# Working through a nanobody interface with the protease Prp

The target is the ribosomal-processing cysteine protease Prp from Allobaculum: MITVKTDLRSYISIKGHAGYAPAGQDIVCAAVSTLYETLKRALPKCVVKAITENEKASVIKITPDPIIRWREEEEARDYLNFFLSGIQGIERTYPQYVQLKIGRA

The starting binder is a 119-residue nanobody: ELQLVESGGGLVQAGGSLTVSCAASGDSGILVSMGWSRQAPGKERELVAEIPDEDTIEYADTVKGRFTISRDNAKNTLYLQMNSLKPEDTAMYYCAALVWSGGRLSYHWGQGTQVTVSG

The predicted pose of the binder on its target:
């Protein structure tokens, strides 16, 4: 099971594996990975505090930098909404393999 | 529907202090965070302060050490205490809430309260 966890403002964490199919054939893992990599590329650099990726988890930390103009924060929230919408769609279709959790880290 | 109503704005001399308030009422999903933004004439709106929880308070560098954000959960009211006010703090001050509802993250805004610093 893949667990996607977020507090909706400061971090996104992705842990685990779907286990839907063997590596290289797991369309659930591929879908989640595509959404994650797209979000990582789309986020303005000024809102990304840190990215930590290892065999256990992928974590993006976002900070509302007080010098960031409101437009950059609004743009980042649109990308987060797009990502979360995609995760919710995968969770709805594959509830045994993907779970979205809202909460503090 | 979440409603945000700001109050406490006014005219104050440079070096003075002022507190603005935001009363939150109505039905909402998950209230992720509350904060204050401001918009000066001819400028873009900017984040002033945010309080997602009592342990995580964030300020714009331009107001750090002068402004204090706080929240009274019993009254569901957000405060911004502004000290050592400068003419450049003159702006419309907006209360904002970050809400997760219907599977979507969005900001909700009040109508704003005017703060004018003269001198």
């Amino acid at each position: 099971m893949i667990t996607v966890k977020t507090d909706l403002r400061s971090y996104i964490s992705i842990k685990g594996h779907a286990g839907y199919a063997p590596a290289g054939q797991d369309i659930v893992c591929a879908a989640v990975s595509t959404l994650y990599e797209t979000l990582k590329r789309a986020l303005p650099k000024c809102v990304v505090k840190a990215i930590t990726e290892n065999e256990k988890a992928s974590v993006i930390k976002i900070t509302p930098d007080p010098i960031i103009r409101w437009r950059e924060e609004e743009e980042a929230r649109d990308y987060l909404n797009f990502f979360l919408s995609g995760i919710q769609g995968i969770e709805r279709t594959y509830p045994q393999y993907v779970q979205l959790k809202i909460g503090r880290a | 529907e979440l409603q945000l109503v700001e109050s406490g704005g006014g005219l104050v001399q440079a070096g003075g202090s002022l507190t603005v308030s935001c009363a939150a009422s109505g039905d909402s999903g998950i209230l992720v965070s509350m904060g204050w933004s401001r918009q000066a004439p001819g400028k873009e709106r900017e984040l002033v302060a945010e309080i997602p929880d009592e342990d995580t308070i964030e300020y714009a560098d331009t107001v750090k050490g002068r402004f204090t954000i706080s929240r009274d959960n019993a009254k569901n009211t957000l405060y911004l205490q502004m000290n050592s006010l400068k003419p450049e703090d003159t702006a419309m001050y907006y209360c904002a809430a970050l809400v997760w509802s219907g599977g979507r993250l969005s900001y909700h805004w009040g109508q704003g309260t005017q703060v004018t610093v003269s001198g």

The site combines helical target residues, including W70, E73, R77, N81, L84 and Q88, with loop residues such as L8, R9 and D65 and the strand residue I102. All structures and outcomes here are computed, not measured.

Numbering runs sequentially along each chain rather than by an antibody scheme, and residues belong to the binder unless marked as the target's. Each variant is built on the best design so far, called the reference.

## 1. W100E and R104Q

Problem: Is binding enhanced by W100E with R104Q, both in CDR3?

Solution: No, predicted binding is greatly diminished. In the reference, W100 rests against target L8, L84 and Q88, while R104 grazes target N81. The variant cannot be placed reliably. A charge probably suits that largely nonpolar patch badly, though the two changes are not separated.

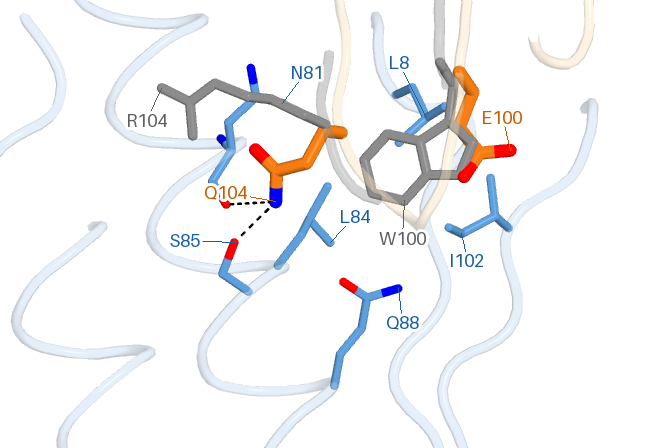
W100E and R104Q near target L8, N81, L84 and Q88, with old side chains gray, new ones orange and target residues blue. Only one of the repeated predictions is pictured each time, with dashes for its possible hydrogen bonds; a bond that most other predictions lack is treated as absent in the text.

## 2. E58H

Problem: Evaluate the effect of E58H, in CDR2, on affinity.

Solution: There is no discernible effect on predicted affinity, so the reference stays. E58 lies against target P64, whereas histidine finds no lasting partner. The binder shifts and L47 meets target I67, possibly compensating.

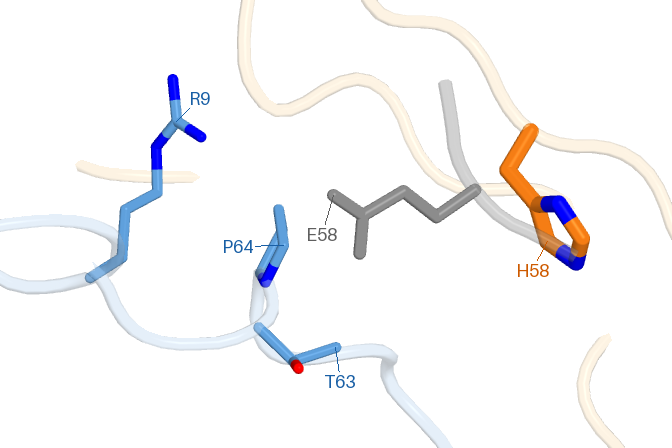
E58H with target R9, T63 and P64.

## 3. Y107R

Problem: Does Y107R, in CDR3, make a better binder than the reference?

Solution: Yes, it is predicted to be better and becomes the reference. Tyrosine leans on target R77. Arginine instead meets target W70 and forms a salt bridge with target E73, while framework R45 gains packing and a backbone hydrogen bond with target W70. These gains apparently outweigh the like charge of target R77 nearby.

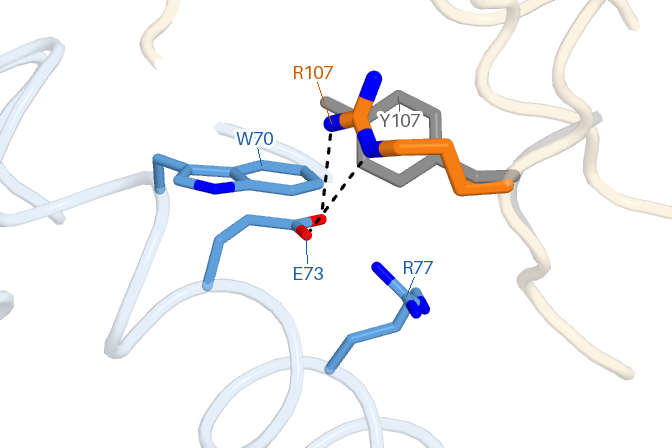
Y107R with target W70, E73 and R77.

## 4. E54D

Problem: Does E54D, in CDR2, strengthen, weaken or preserve binding?

Solution: It strengthens binding, by this prediction, and is carried forward. Glutamate has no stable contact, but aspartate settles against target R104. Being one carbon shorter, it may hold the same charge in a more useful place.

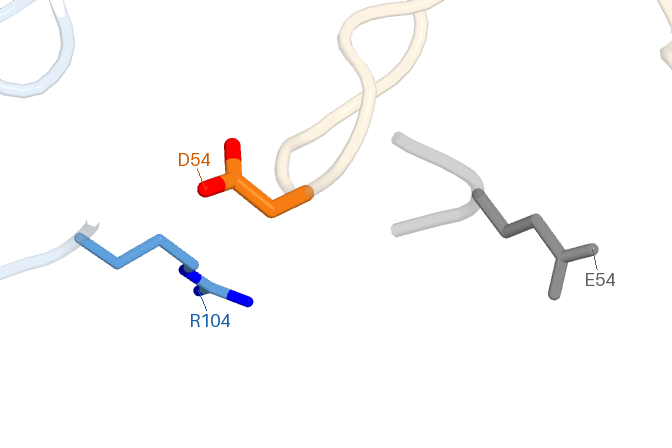
E54D beside target R104, with the old binder laid onto the new pose.

## 5. P52S

Problem: How does P52S, in CDR2, look for binding?

Solution: Poor; modelled binding deteriorates, and the variant is dropped. Serine touches target R9 as proline does, but its neighbours rearrange. D53 gains a salt bridge to target R9, E58 loses the one it makes in this reference, and D54 leaves target R104. The exchange seems unfavorable here.

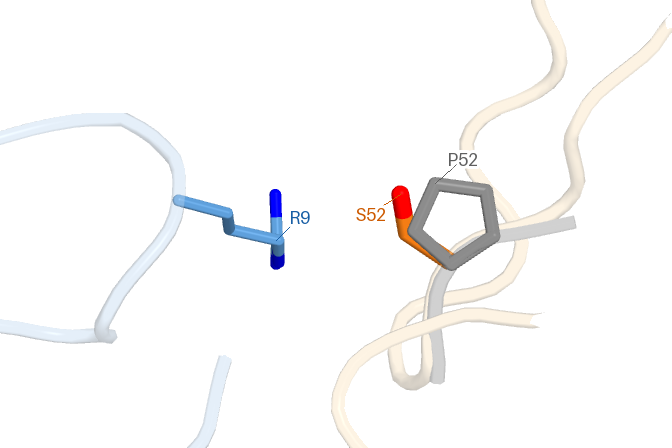
P52S beside target R9.

## 6. E58K and L105I

Problem: Is binding enhanced by E58K in CDR2 with L105I in CDR3?

Solution: No, predicted binding is diminished. Lysine replaces the salt bridge to target R9 with a like charge. Isoleucine keeps leucine's contacts and adds target L80 and L84, while the framework loses contacts with target W70. Repulsion is a plausible cause, but neither change is tested alone.

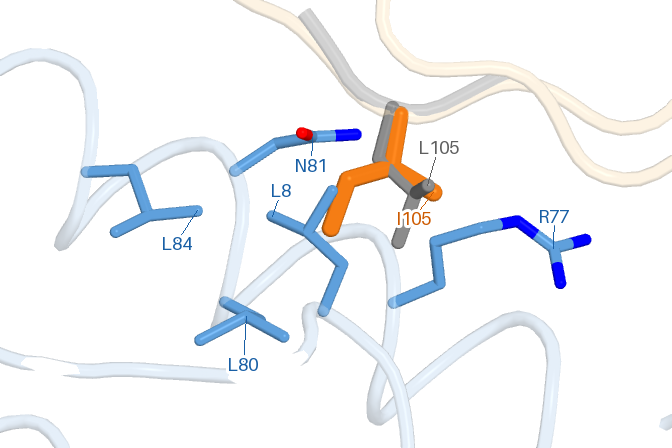
L105I with target L8, R77, L80, N81 and L84.

## 7. R104Y

Problem: Evaluate the effect of R104Y, in CDR3, on affinity.

Solution: Computed affinity is about the same, and arginine stays. It only brushes target D78 and N81, whereas tyrosine packs against the latter. A backbone hydrogen bond forms between G103 and target Q88 as another, between R45 and target W70, disappears, perhaps an even trade.

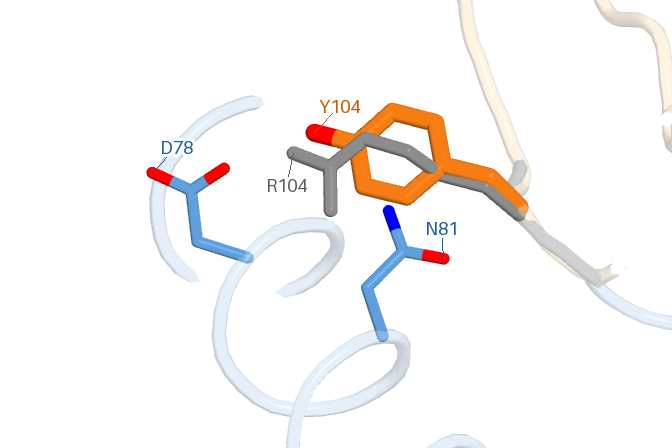
R104Y with target D78 and N81.

## 8. E50W

Problem: Does E50W, in CDR2, make a better binder than the reference?

Solution: No, it is predicted to be far poorer. Tryptophan hydrogen-bonds to target D65 and contacts target I67, but gives up the salt bridge to target R9. E58 loses its bridge too, although D53 gains one. The bulky ring probably disrupts this charged cluster.

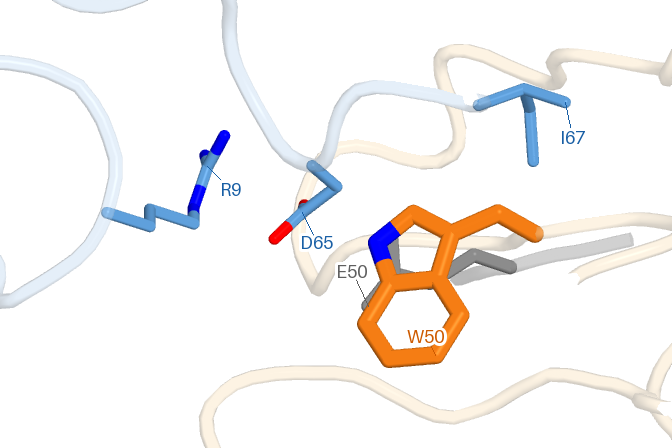
E50W with target R9, D65 and I67.

## 9. I30Q and E50A

Problem: Does I30Q in CDR1 with E50A in CDR2 strengthen, weaken or preserve binding?

Solution: It greatly weakens predicted binding. Glutamine scarcely reaches target I102, where isoleucine packs. The bridges from E50 and E58 to target R9 both vanish, and the binder shifts. This fits a need for E50, though I30Q may share the blame.

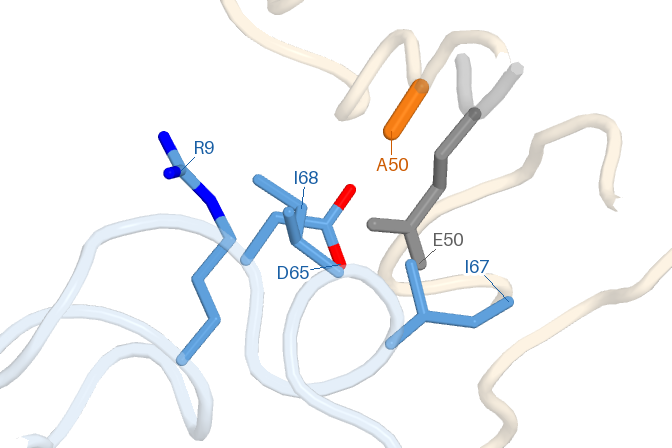
E50A with target R9, D65 and I67.

## 10. W100L

Problem: How does W100L, in CDR3, look for binding?

Solution: Very poor; predicted binding deteriorates sharply. Tryptophan spans target L8, L84, Q88 and I102, and with leucine no dependable arrangement emerges. Being nonpolar is apparently not enough, and the patch seems to need the broad indole ring.

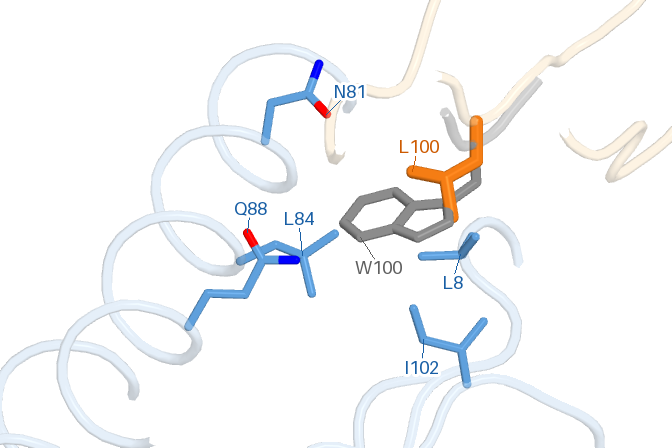
W100L with target L8, L84, Q88 and I102.

## 11. L98I

Problem: Is binding enhanced by L98I, in CDR3?

Solution: No, modelled binding is greatly diminished. Leucine only skims target L8, E73 and R77, and isoleucine makes no consistent contact, which hardly explains so large a loss. Branching near the backbone may disturb the loop's setting, since L47, D54 and E58 also lose contacts.

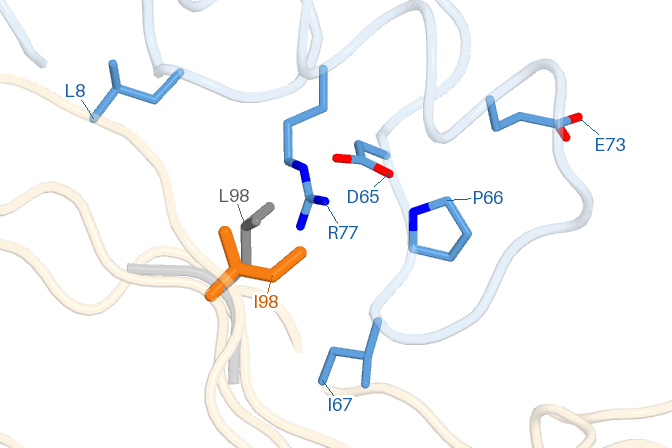
L98I with target L8, E73 and R77.

## 12. L105R

Problem: Evaluate the effect of L105R, in CDR3, on affinity.

Solution: Predicted affinity decreases steeply. Leucine nestles against target L8 and R77, with a backbone hydrogen bond to target N81. The variant has no trustworthy placement, plausibly because a long positive side chain fits badly between a leucine and another arginine.

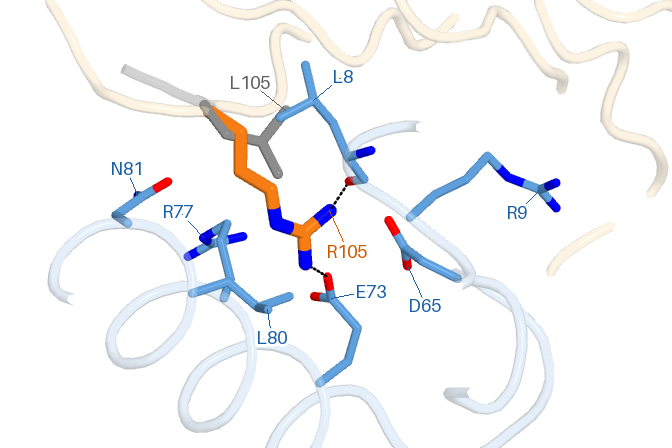
L105R with target L8, R77, L80 and N81.

## 13. S106Q

Problem: Does S106Q, in CDR3, make a better binder than the reference?

Solution: No, it is predicted to be poorer. Serine just reaches target R77, while glutamine holds no contact. At target W70, R45 loses its backbone hydrogen bond and R107 gains packing. These small differences leave the cause unclear.

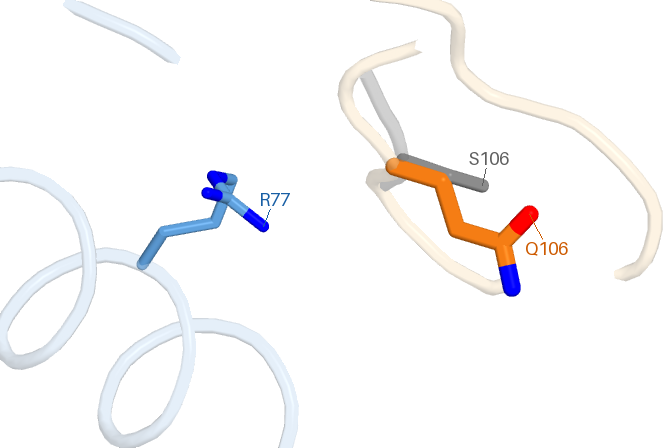
S106Q beside target R77.

## 14. E58D

Problem: Does E58D, in CDR2, strengthen, weaken or preserve binding?

Solution: It preserves binding, by this prediction, and the reference stays. Aspartate keeps the salt bridge to target R9 and adds one to target R69. Extra ion pairs need not help, perhaps because their partners must shed water.

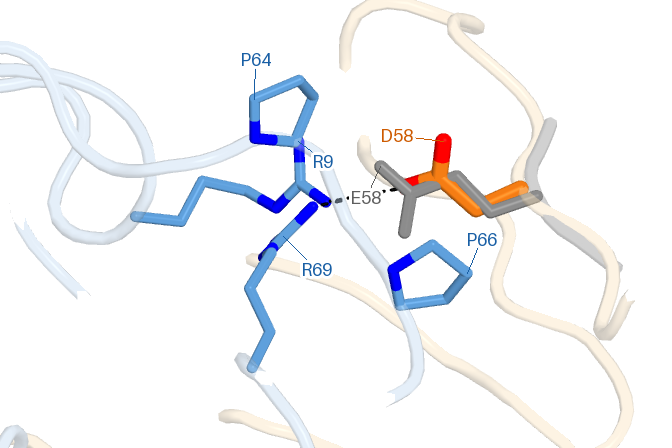
E58D with target R9 and R69.

## 15. E58H and R104Y

Problem: How does E58H in CDR2 with R104Y in CDR3 look for binding?

Solution: Unremarkable, with predicted binding essentially unchanged, so the reference stays. Histidine trades the bridge to target R9 for a hydrogen bond and packing with target D65, and tyrosine again lies against target N81. The bridge from E58 appears replaceable.

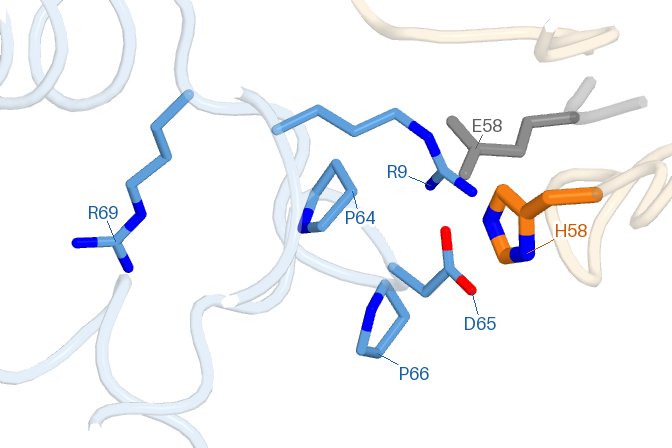
E58H with target R9, D65 and P66.

## 16. P52S and E58H

Problem: Is binding enhanced by P52S with E58H, both in CDR2?

Solution: Yes, predicted binding is greatly enhanced, and this becomes the reference. S52 stays against target R9, which D53 now bridges. Position 58 gives up its own bridge to rest on target D65 and P66, while E50 gains target P66 and L47 gains target I67.

P52S alone hurts, and the earlier E58H variants are neutral, so the benefit seems to require both. Serine may let D53 engage target R9, leaving position 58 better used by a ring that can pack than by an acid.

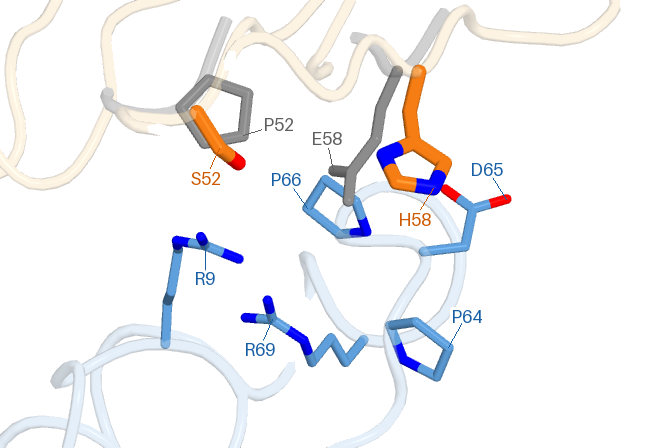
E58H and P52S with target R9, D65 and P66.

## 17. W100F and R104A

Problem: Evaluate the effect of W100F with R104A, both in CDR3, on affinity.

Solution: Computed affinity decreases greatly. Phenylalanine retains target L8 and I102 but misses target L84 and Q88, and alanine loses most of arginine's contact with target N81. The smaller ring's shortfall would agree with W100L, but R104A may contribute.

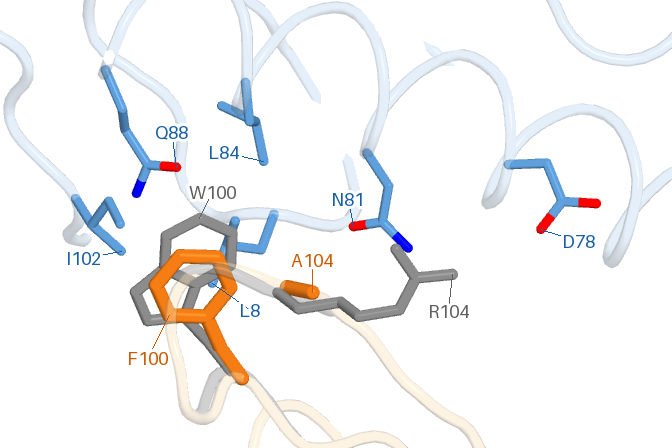
W100F and R104A with target L8, N81, L84, Q88 and I102.

## 18. L98Y

Problem: Does L98Y, in CDR3, make a better binder than the reference?

Solution: No, it is predicted to be poorer. Tyrosine presses on target E73 and R77, which leucine hardly reaches, but R107 loses its bridge to target E73 and L105 leaves target L8. The ring seems to crowd out more valuable contacts.

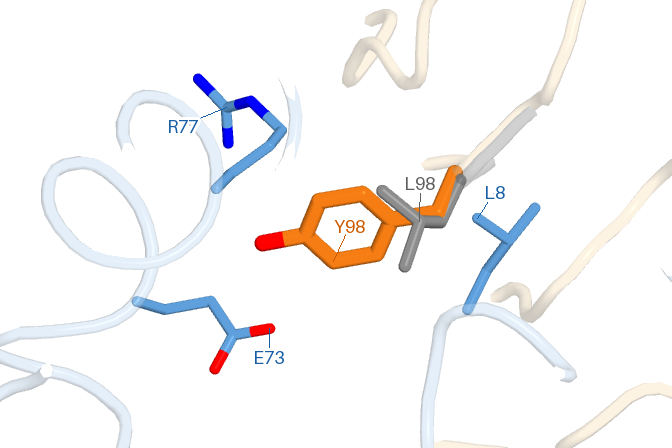
L98Y with target L8, E73 and R77.

## What this target wants

The best design is variant 16, which carries P52S, E54D, E58H and Y107R and is predicted to bind far better than the start: ELQLVESGGGLVQAGGSLTVSCAASGDSGILVSMGWSRQAPGKERELVAEISDDDTIHYADTVKGRFTISRDNAKNTLYLQMNSLKPEDTAMYYCAALVWSGGRLSRHWGQGTQVTVSG

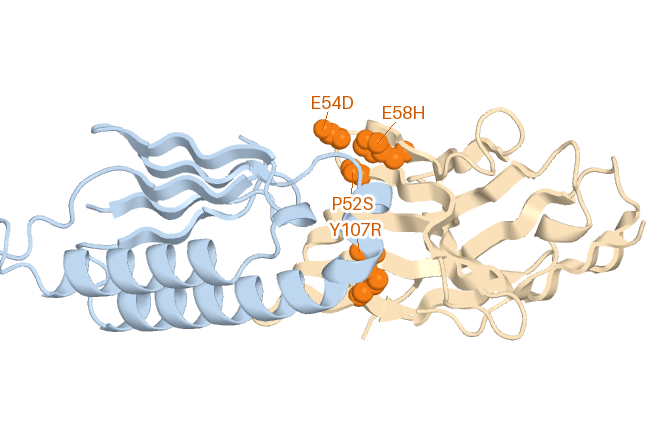
The final complex, with the target pale blue, the binder pale orange and side chains that differ from the start as orange spheres.

In CDR3, the predictions favor tryptophan at 100 across target L8, L84, Q88 and I102, a nonpolar leucine at 105 against target L8 and R77, and arginine at 107 pairing with target E73. Framework R45, L47 and W109 gather around target W70.

In CDR2, they favor short acids at 53 and 54, both finally bridging target R9, and serine at 52 together with histidine at 58. Glutamate remains the preferred residue at 50, although it ends up against target P66 without its original bridge.

They disfavor smaller residues at 100, positive charge at 105, tryptophan at 50, glutamine at 106, and isoleucine or tyrosine in place of L98. Lysine at 58, beside target R9, is probably best avoided too.